# Mutating a nanobody against HypA

The starting design is a nanobody that lies across a helix and a neighbouring strand of the hydrogenase maturation factor HypA.

Target sequence: MHELSIAMSIIDVAQEEAAQRGVQVTAVHIKVGALSGVVADALRGSFEMACCDTPLAGSKLVIEEVPAMIQCPKCGVPKPVSSIQWFCCAECGSPGHEITQGKELQVTALEVAE

Starting nanobody: QVQLQESGGGLVQPGGSLRLSCAASGFRFQLLGMSWVRQAPEKGLEWVSTINGNDDSTYYKDSVKGRFTVSRDNAKNTLYLQMNSLKPEDAAQYYCARERLLIIGRDDSGYSLRGQGTQVTVSS

Structure prediction before any mutation:
Amino acid sequence: MHELSIAMSIIDVAQEEAAQRGVQVTAVHIKVGALSGVVADALRGSFEMACCDTPLAGSKLVIEEVPAMIQCPKCGVPKPVSSIQWFCCAECGSPGHEITQGKELQVTALEVAE
Amino acid sequence: QVQLQESGGGLVQPGGSLRLSCAASGFRFQLLGMSWVRQAPEKGLEWVSTINGNDDSTYYKDSVKGRFTVSRDNAKNTLYLQMNSLKPEDAAQYYCARERLLIIGRDDSGYSLRGQGTQVTVSS
């Protein structure tokens, strides 16, 4: 299951970093883009299950959902899309072809306790 | 024990190609941001390319866009930079770097992790 494999990788990252710093992790922060192919609720559930037999048991997964953005040819700058199906600028309606944001899947922070 | 080792540099003609590698050890970089940076004589560090936590999210400095491709192999824990259509201005020492991971609740963020670099020389 895709989300479970990702959850296990998140735990590996958190445990490796925690061990290096001599800290206990209480939460993991991850960016999940609208175009990443990952469902945030499914990932959260998989994380809770994968943590049960690890030092991260009871840790929280803090998900920042990142909206899809395109380079708008009319506005000349990155703009949100009106729909991920069409990739049109939410402000002016022009279609864009260059995705500038929304494919993220990345651990960005750990909350720790001593 | 946490290390990055760059390789694959060398001497090429203008228009040539090189593929740089960056092997990580002591940590898994899946789900972590990784970057290529370079340093030419007379200049500071210059960002070249970034790959986010997955392979679909790549970014490039405008001057290399379309010529360079960043990728990674998570099973081998290795980051790559394919450099095509090389120009004299691309000559530099190339480093891979791990993007900073913020630690909340303890103020011990350290220096950026990078290797010793690999030299790319472009001459006719």

All structures and effects on binding described here come from a prediction model, so they are presumably sensible estimates, but none is a measurement. Residues are numbered sequentially along each chain, without an antibody numbering scheme.

The nanobody's CDR3 pairs with the target strand through the backbones of L102 and I104, while L101 lies between strand and helix. CDR1 contributes L31 and L32, and CDR2 reaches target K103 and Q106. Binder R98 and D108 form salt bridges with target E17 and R21, respectively. Each mutant is compared with the parent sequence, meaning the best design so far.

## 1. L32F

Binder L32, in CDR1, rests against V13 on the target helix. With phenylalanine here, the mutant ranks worse. No reliable pose emerges, but the ring may be too bulky for this contact.

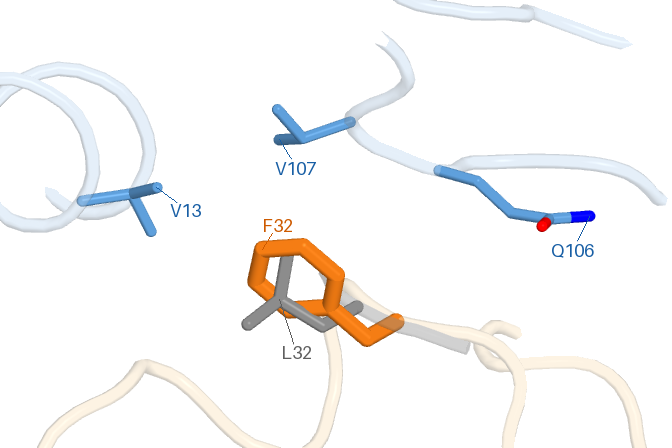
L32F beside target V13, Q106 and V107, with the old side chain gray, the new one orange and target residues blue. Throughout, dashed lines are the polar contacts of just the one model drawn; only those that persist from model to model count as bonds in the text.

## 2. L101Q

Binder L101 contacts target E17 and the strand from V107 to L110. Glutamine makes the predicted affinity far lower. The binder's placement becomes uncertain, plausibly because a polar amide suits this largely nonpolar site poorly.

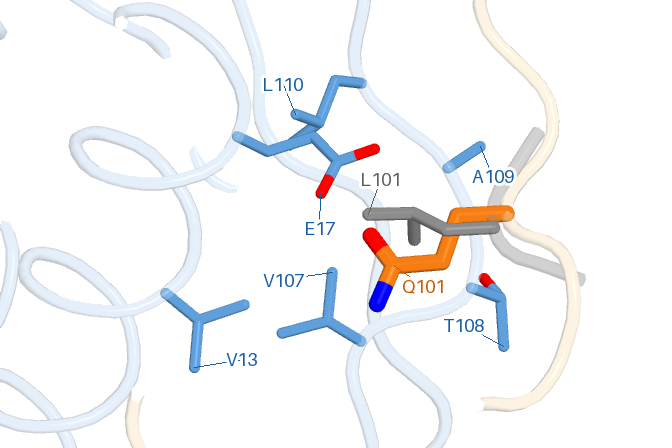
L101Q among target V13, E17 and V107 to L110.

## 3. G53W

In CDR2, G53 makes a hydrogen bond from its backbone to target Q106. Tryptophan is disfavored by the calculation. There is no dependable structure to inspect, though the loop may need glycine's small size or backbone freedom.

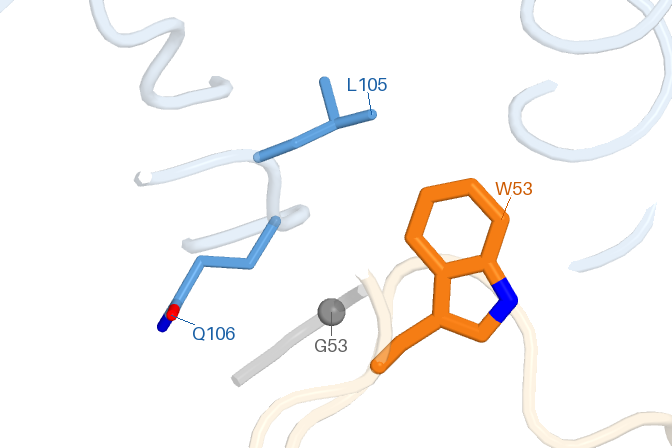
G53W next to target L105 and Q106.

## 4. L101F

Phenylalanine replaces the binder leucine lying between target E17 and the strand. This mutant ranks worse, and its pose is unresolved. Since both side chains are nonpolar, size and shape probably matter here too.

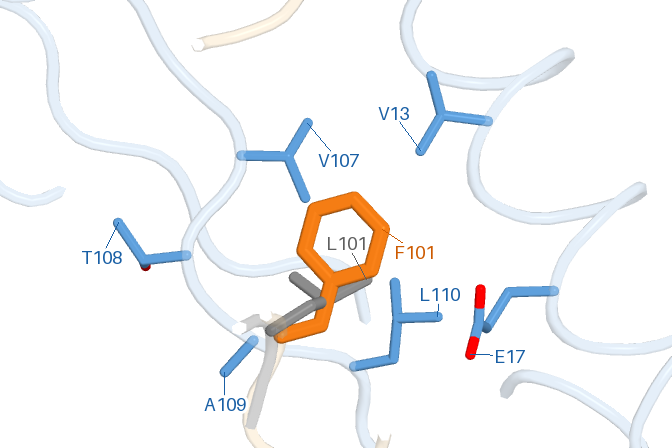
L101F with target V13, E17 and V107 to L110.

## 5. L101K

The same leucine, which touches target E17, V107 and L110, becomes lysine. The mutation is predicted to be very harmful. The model finds no convincing arrangement, which suggests that any attraction to target E17 cannot repay the cost of burying a charge.

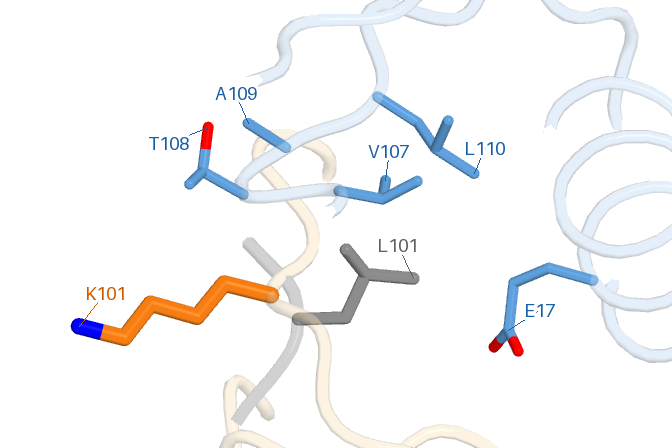
L101K with target E17 and V107 to L110.

## 6. F27S

Binder F27, in CDR1, only grazes target E16. Serine leaves the ranking about the same, and the parent sequence is retained. S27 has no persistent target contact, while binder R28 gains one with target S9 and binder I103 loses one with target L110. The ring appears to contribute little.

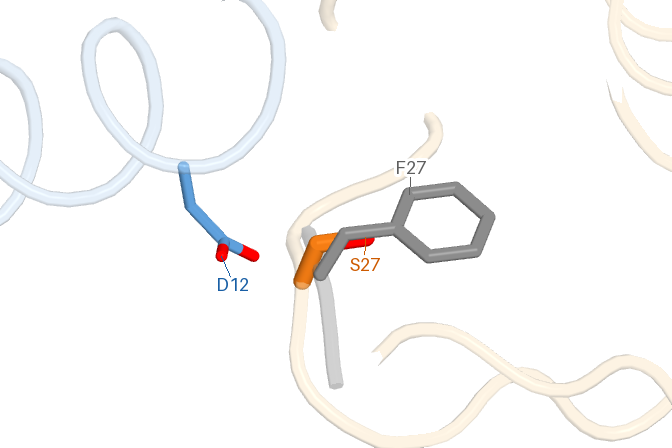
F27S near target D12, with the old binder superimposed on the new pose.

## 7. I104P

Binder I104 lies against target H29, A109 and E111, and its backbone bonds to those of target L110 and V112. With proline, the modelled interface improves, and this mutant becomes the parent sequence.

P104 gives up those interactions and merely brushes target L110, with which binder I103 also loses contact. In CDR2, D55 now meets target K103 and the like-charged E104. These contacts do not readily explain the gain, although proline may stiffen CDR3 in a useful shape.

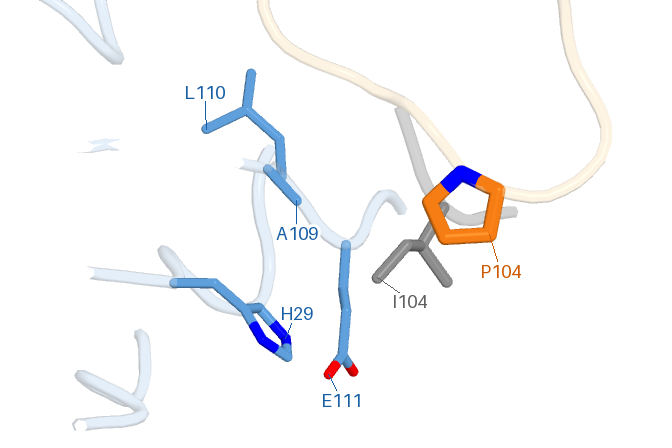
I104P with target H29, A109, L110 and E111.

## 8. L31M

Binder L31 nestles among target S9, I10, L105 and V107, sharing a backbone hydrogen bond with the last. Methionine ranks far worse and leaves the pose in doubt. The pocket seems to prefer branched leucine to a longer, more flexible chain.

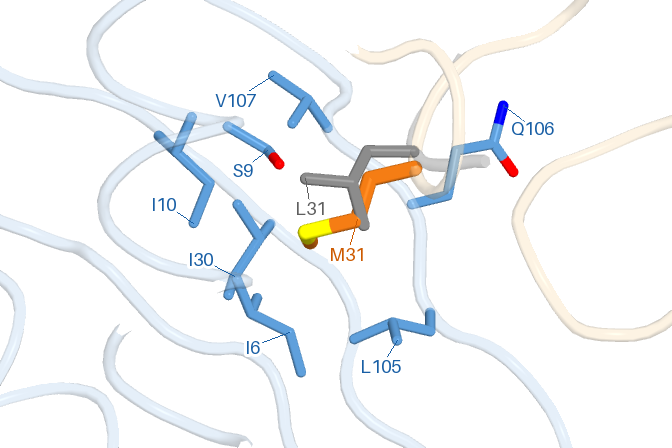
L31M amid target residues including S9, I10, L105 and V107.

## 9. L101E

In the current parent sequence, L101 touches target E17, V107, T108 and L110, and its backbone bonds to target E17 and R21. Glutamate is strongly disfavored by the calculation, which yields no trustworthy pose. A negative charge near target E17 is probably costly, and all the replacements together point to a site suited to a compact aliphatic group.

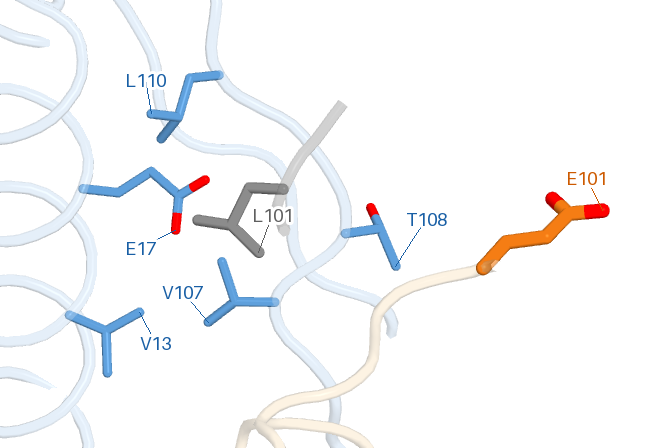
L101E overlaid on the earlier pose, with target V13, E17, V107, T108 and L110.

## 10. R98F

Binder R98, at the base of CDR3, now forms a salt bridge with target E16. Predicted affinity is far lower with phenylalanine. The complex cannot be modelled with confidence, but losing the positive partner for an acidic stretch of helix is a likely cause.

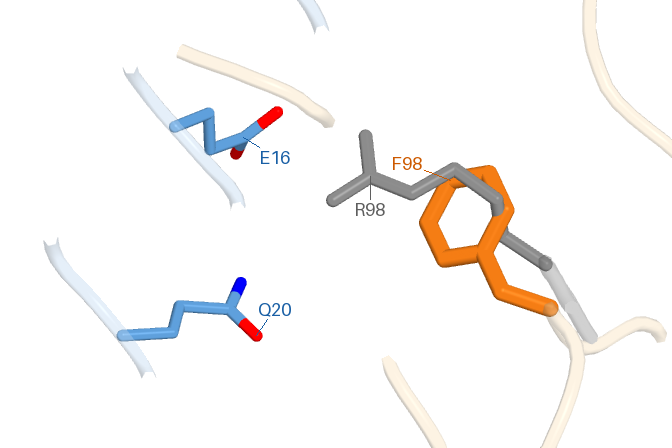
R98F overlaid on the earlier pose, beside target E16 and Q20.

## 11. S112P

Binder S112, late in CDR3, bonds through its backbone to target Q20. Proline is predicted to be helpful and joins I104P in the parent sequence.

Its ring rests on target Q20, and binder D108 regains its salt bridge with target R21. Meanwhile, binder N54 loses contact with target L105, and binder D55 eases away from target K103 and E104. Proline may help position CDR3 against the helix.

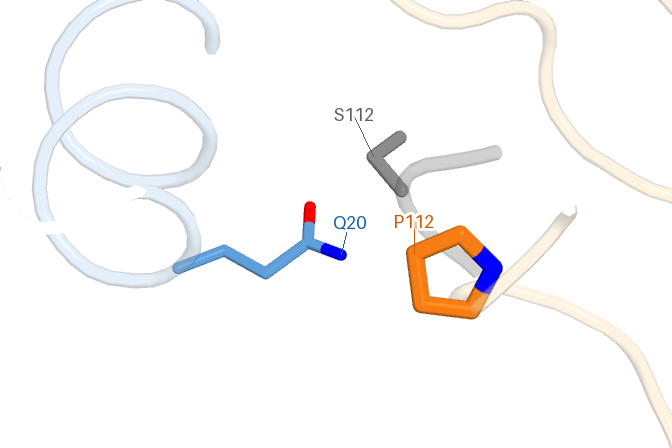
S112P beside target Q20, with the old binder superimposed on the new pose.

## 12. N52S

Binder N52, in CDR2, makes only glancing contact with target Q106. On changing it to serine, the modelled interface deteriorates. The light contact persists, but the bridge between binder D108 and target R21 disappears. Local contacts offer no explanation, so the effect may be indirect.

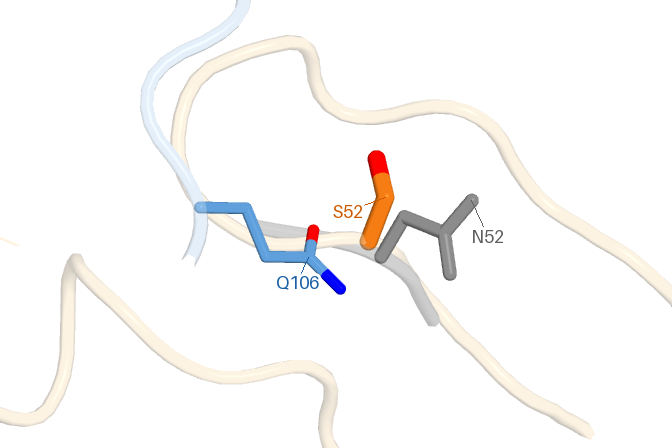
N52S next to target Q106.

## 13. D55G

Binder D55 lightly touches target E104. The glycine mutant ranks better and is carried forward. G55 has no lasting target contact, but its neighbour N54 now leans on target K103. Removing a negative charge near target E104 may relieve repulsion, and glycine may also let CDR2 settle.

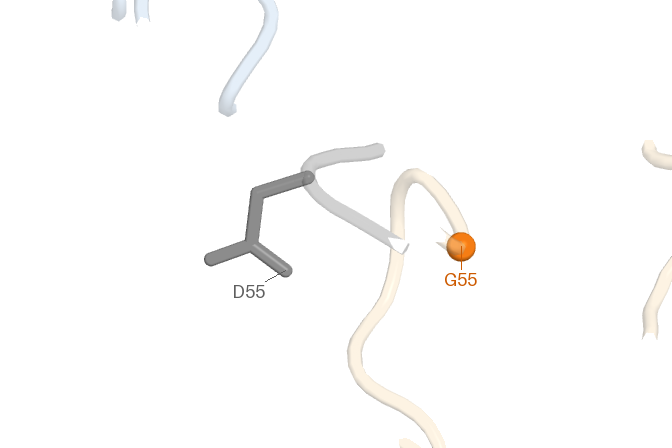
D55G with the old binder superimposed on the new pose and no target residue near enough to draw.

## 14. P112S

This mutation restores serine where binder P112 sits against target Q20. It is predicted to be harmless but no real gain, so proline stays. Serine hydrogen-bonds to target Q20, and binder R100 and R114 gain salt bridges with target E17 and E16, respectively. These may compensate, and proline's earlier advantage seems to depend on the rest of the sequence.

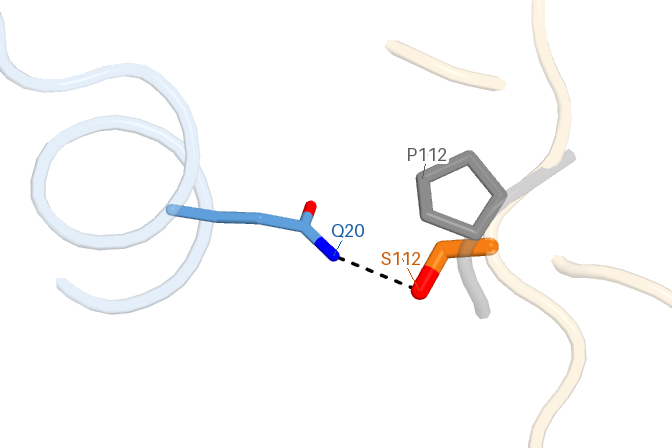
P112S beside target Q20.

## 15. L102K

Binder L102 pairs its backbone with target T108 and L110 and touches target A109. Predicted affinity is essentially unchanged with lysine, and the parent sequence keeps leucine. K102 preserves these contacts, while binder R100 gains a salt bridge with target E17. This position probably works mainly through its backbone.

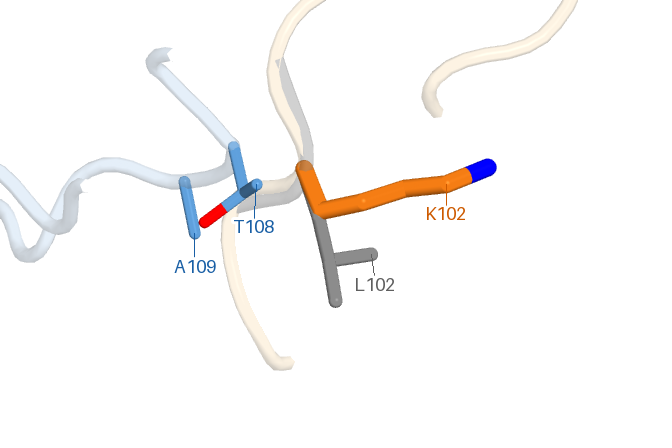
L102K with target T108 and A109.

## 16. E99Y

Binder E99, in CDR3, just reaches target E17. The tyrosine mutant ranks worse and is set aside.

Y99 contacts target V13, E17 and L110 and hydrogen-bonds to that glutamate, but the pose shifts. Binder R100 now pairs with the backbone of target T108 and L110, and binder V2 meets target E16. In exchange, binder R28, L31 and L32 lose their respective contacts with target I6, L105 and V13. The disturbance to CDR1 probably outweighs the additions.

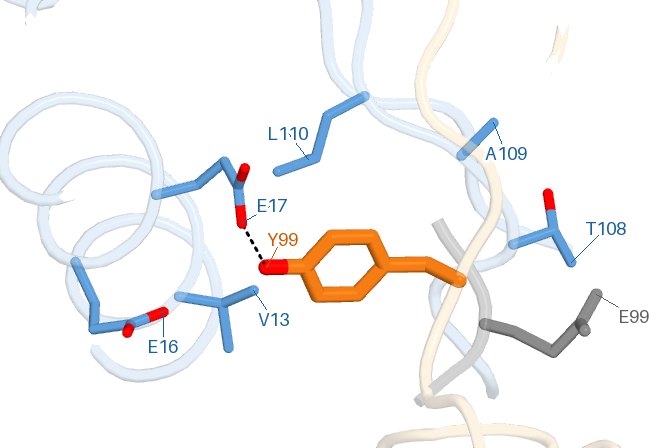
E99Y with target V13, E16, E17 and T108 to L110, the old binder superimposed on the new pose.

## The resulting design and what HypA asks of a binder

The best design carries D55G, I104P and S112P. It ranks far better than the start, and its interface is predicted with confidence.

Final nanobody: QVQLQESGGGLVQPGGSLRLSCAASGFRFQLLGMSWVRQAPEKGLEWVSTINGNGDSTYYKDSVKGRFTVSRDNAKNTLYLQMNSLKPEDAAQYYCARERLLIPGRDDSGYPLRGQGTQVTVSS

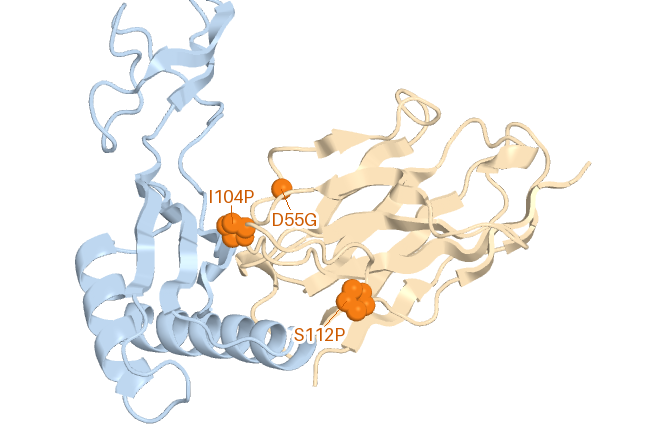
The final complex, with HypA pale blue, the nanobody pale orange and side chains that differ from the start as orange spheres.

The predictions favor leucines at binder positions 31 and 101, fitted between the target's helix and strand, with L32 against target V13. They also favor arginine at binder position 98, facing target E16 and E17. Binder position 102 supplies backbone pairing and accepts either leucine or lysine.

Around this core of the binder, the calculation prefers proline at 104, asparagine at 52 and glycine at 53 and 55, while proline and serine serve about equally at 112 in the final setting. It disfavors polar or charged groups at 101, methionine at 31, and the aromatic replacements tried at 32, 53, 98, 99 and 101, even where a ring adds contacts of its own.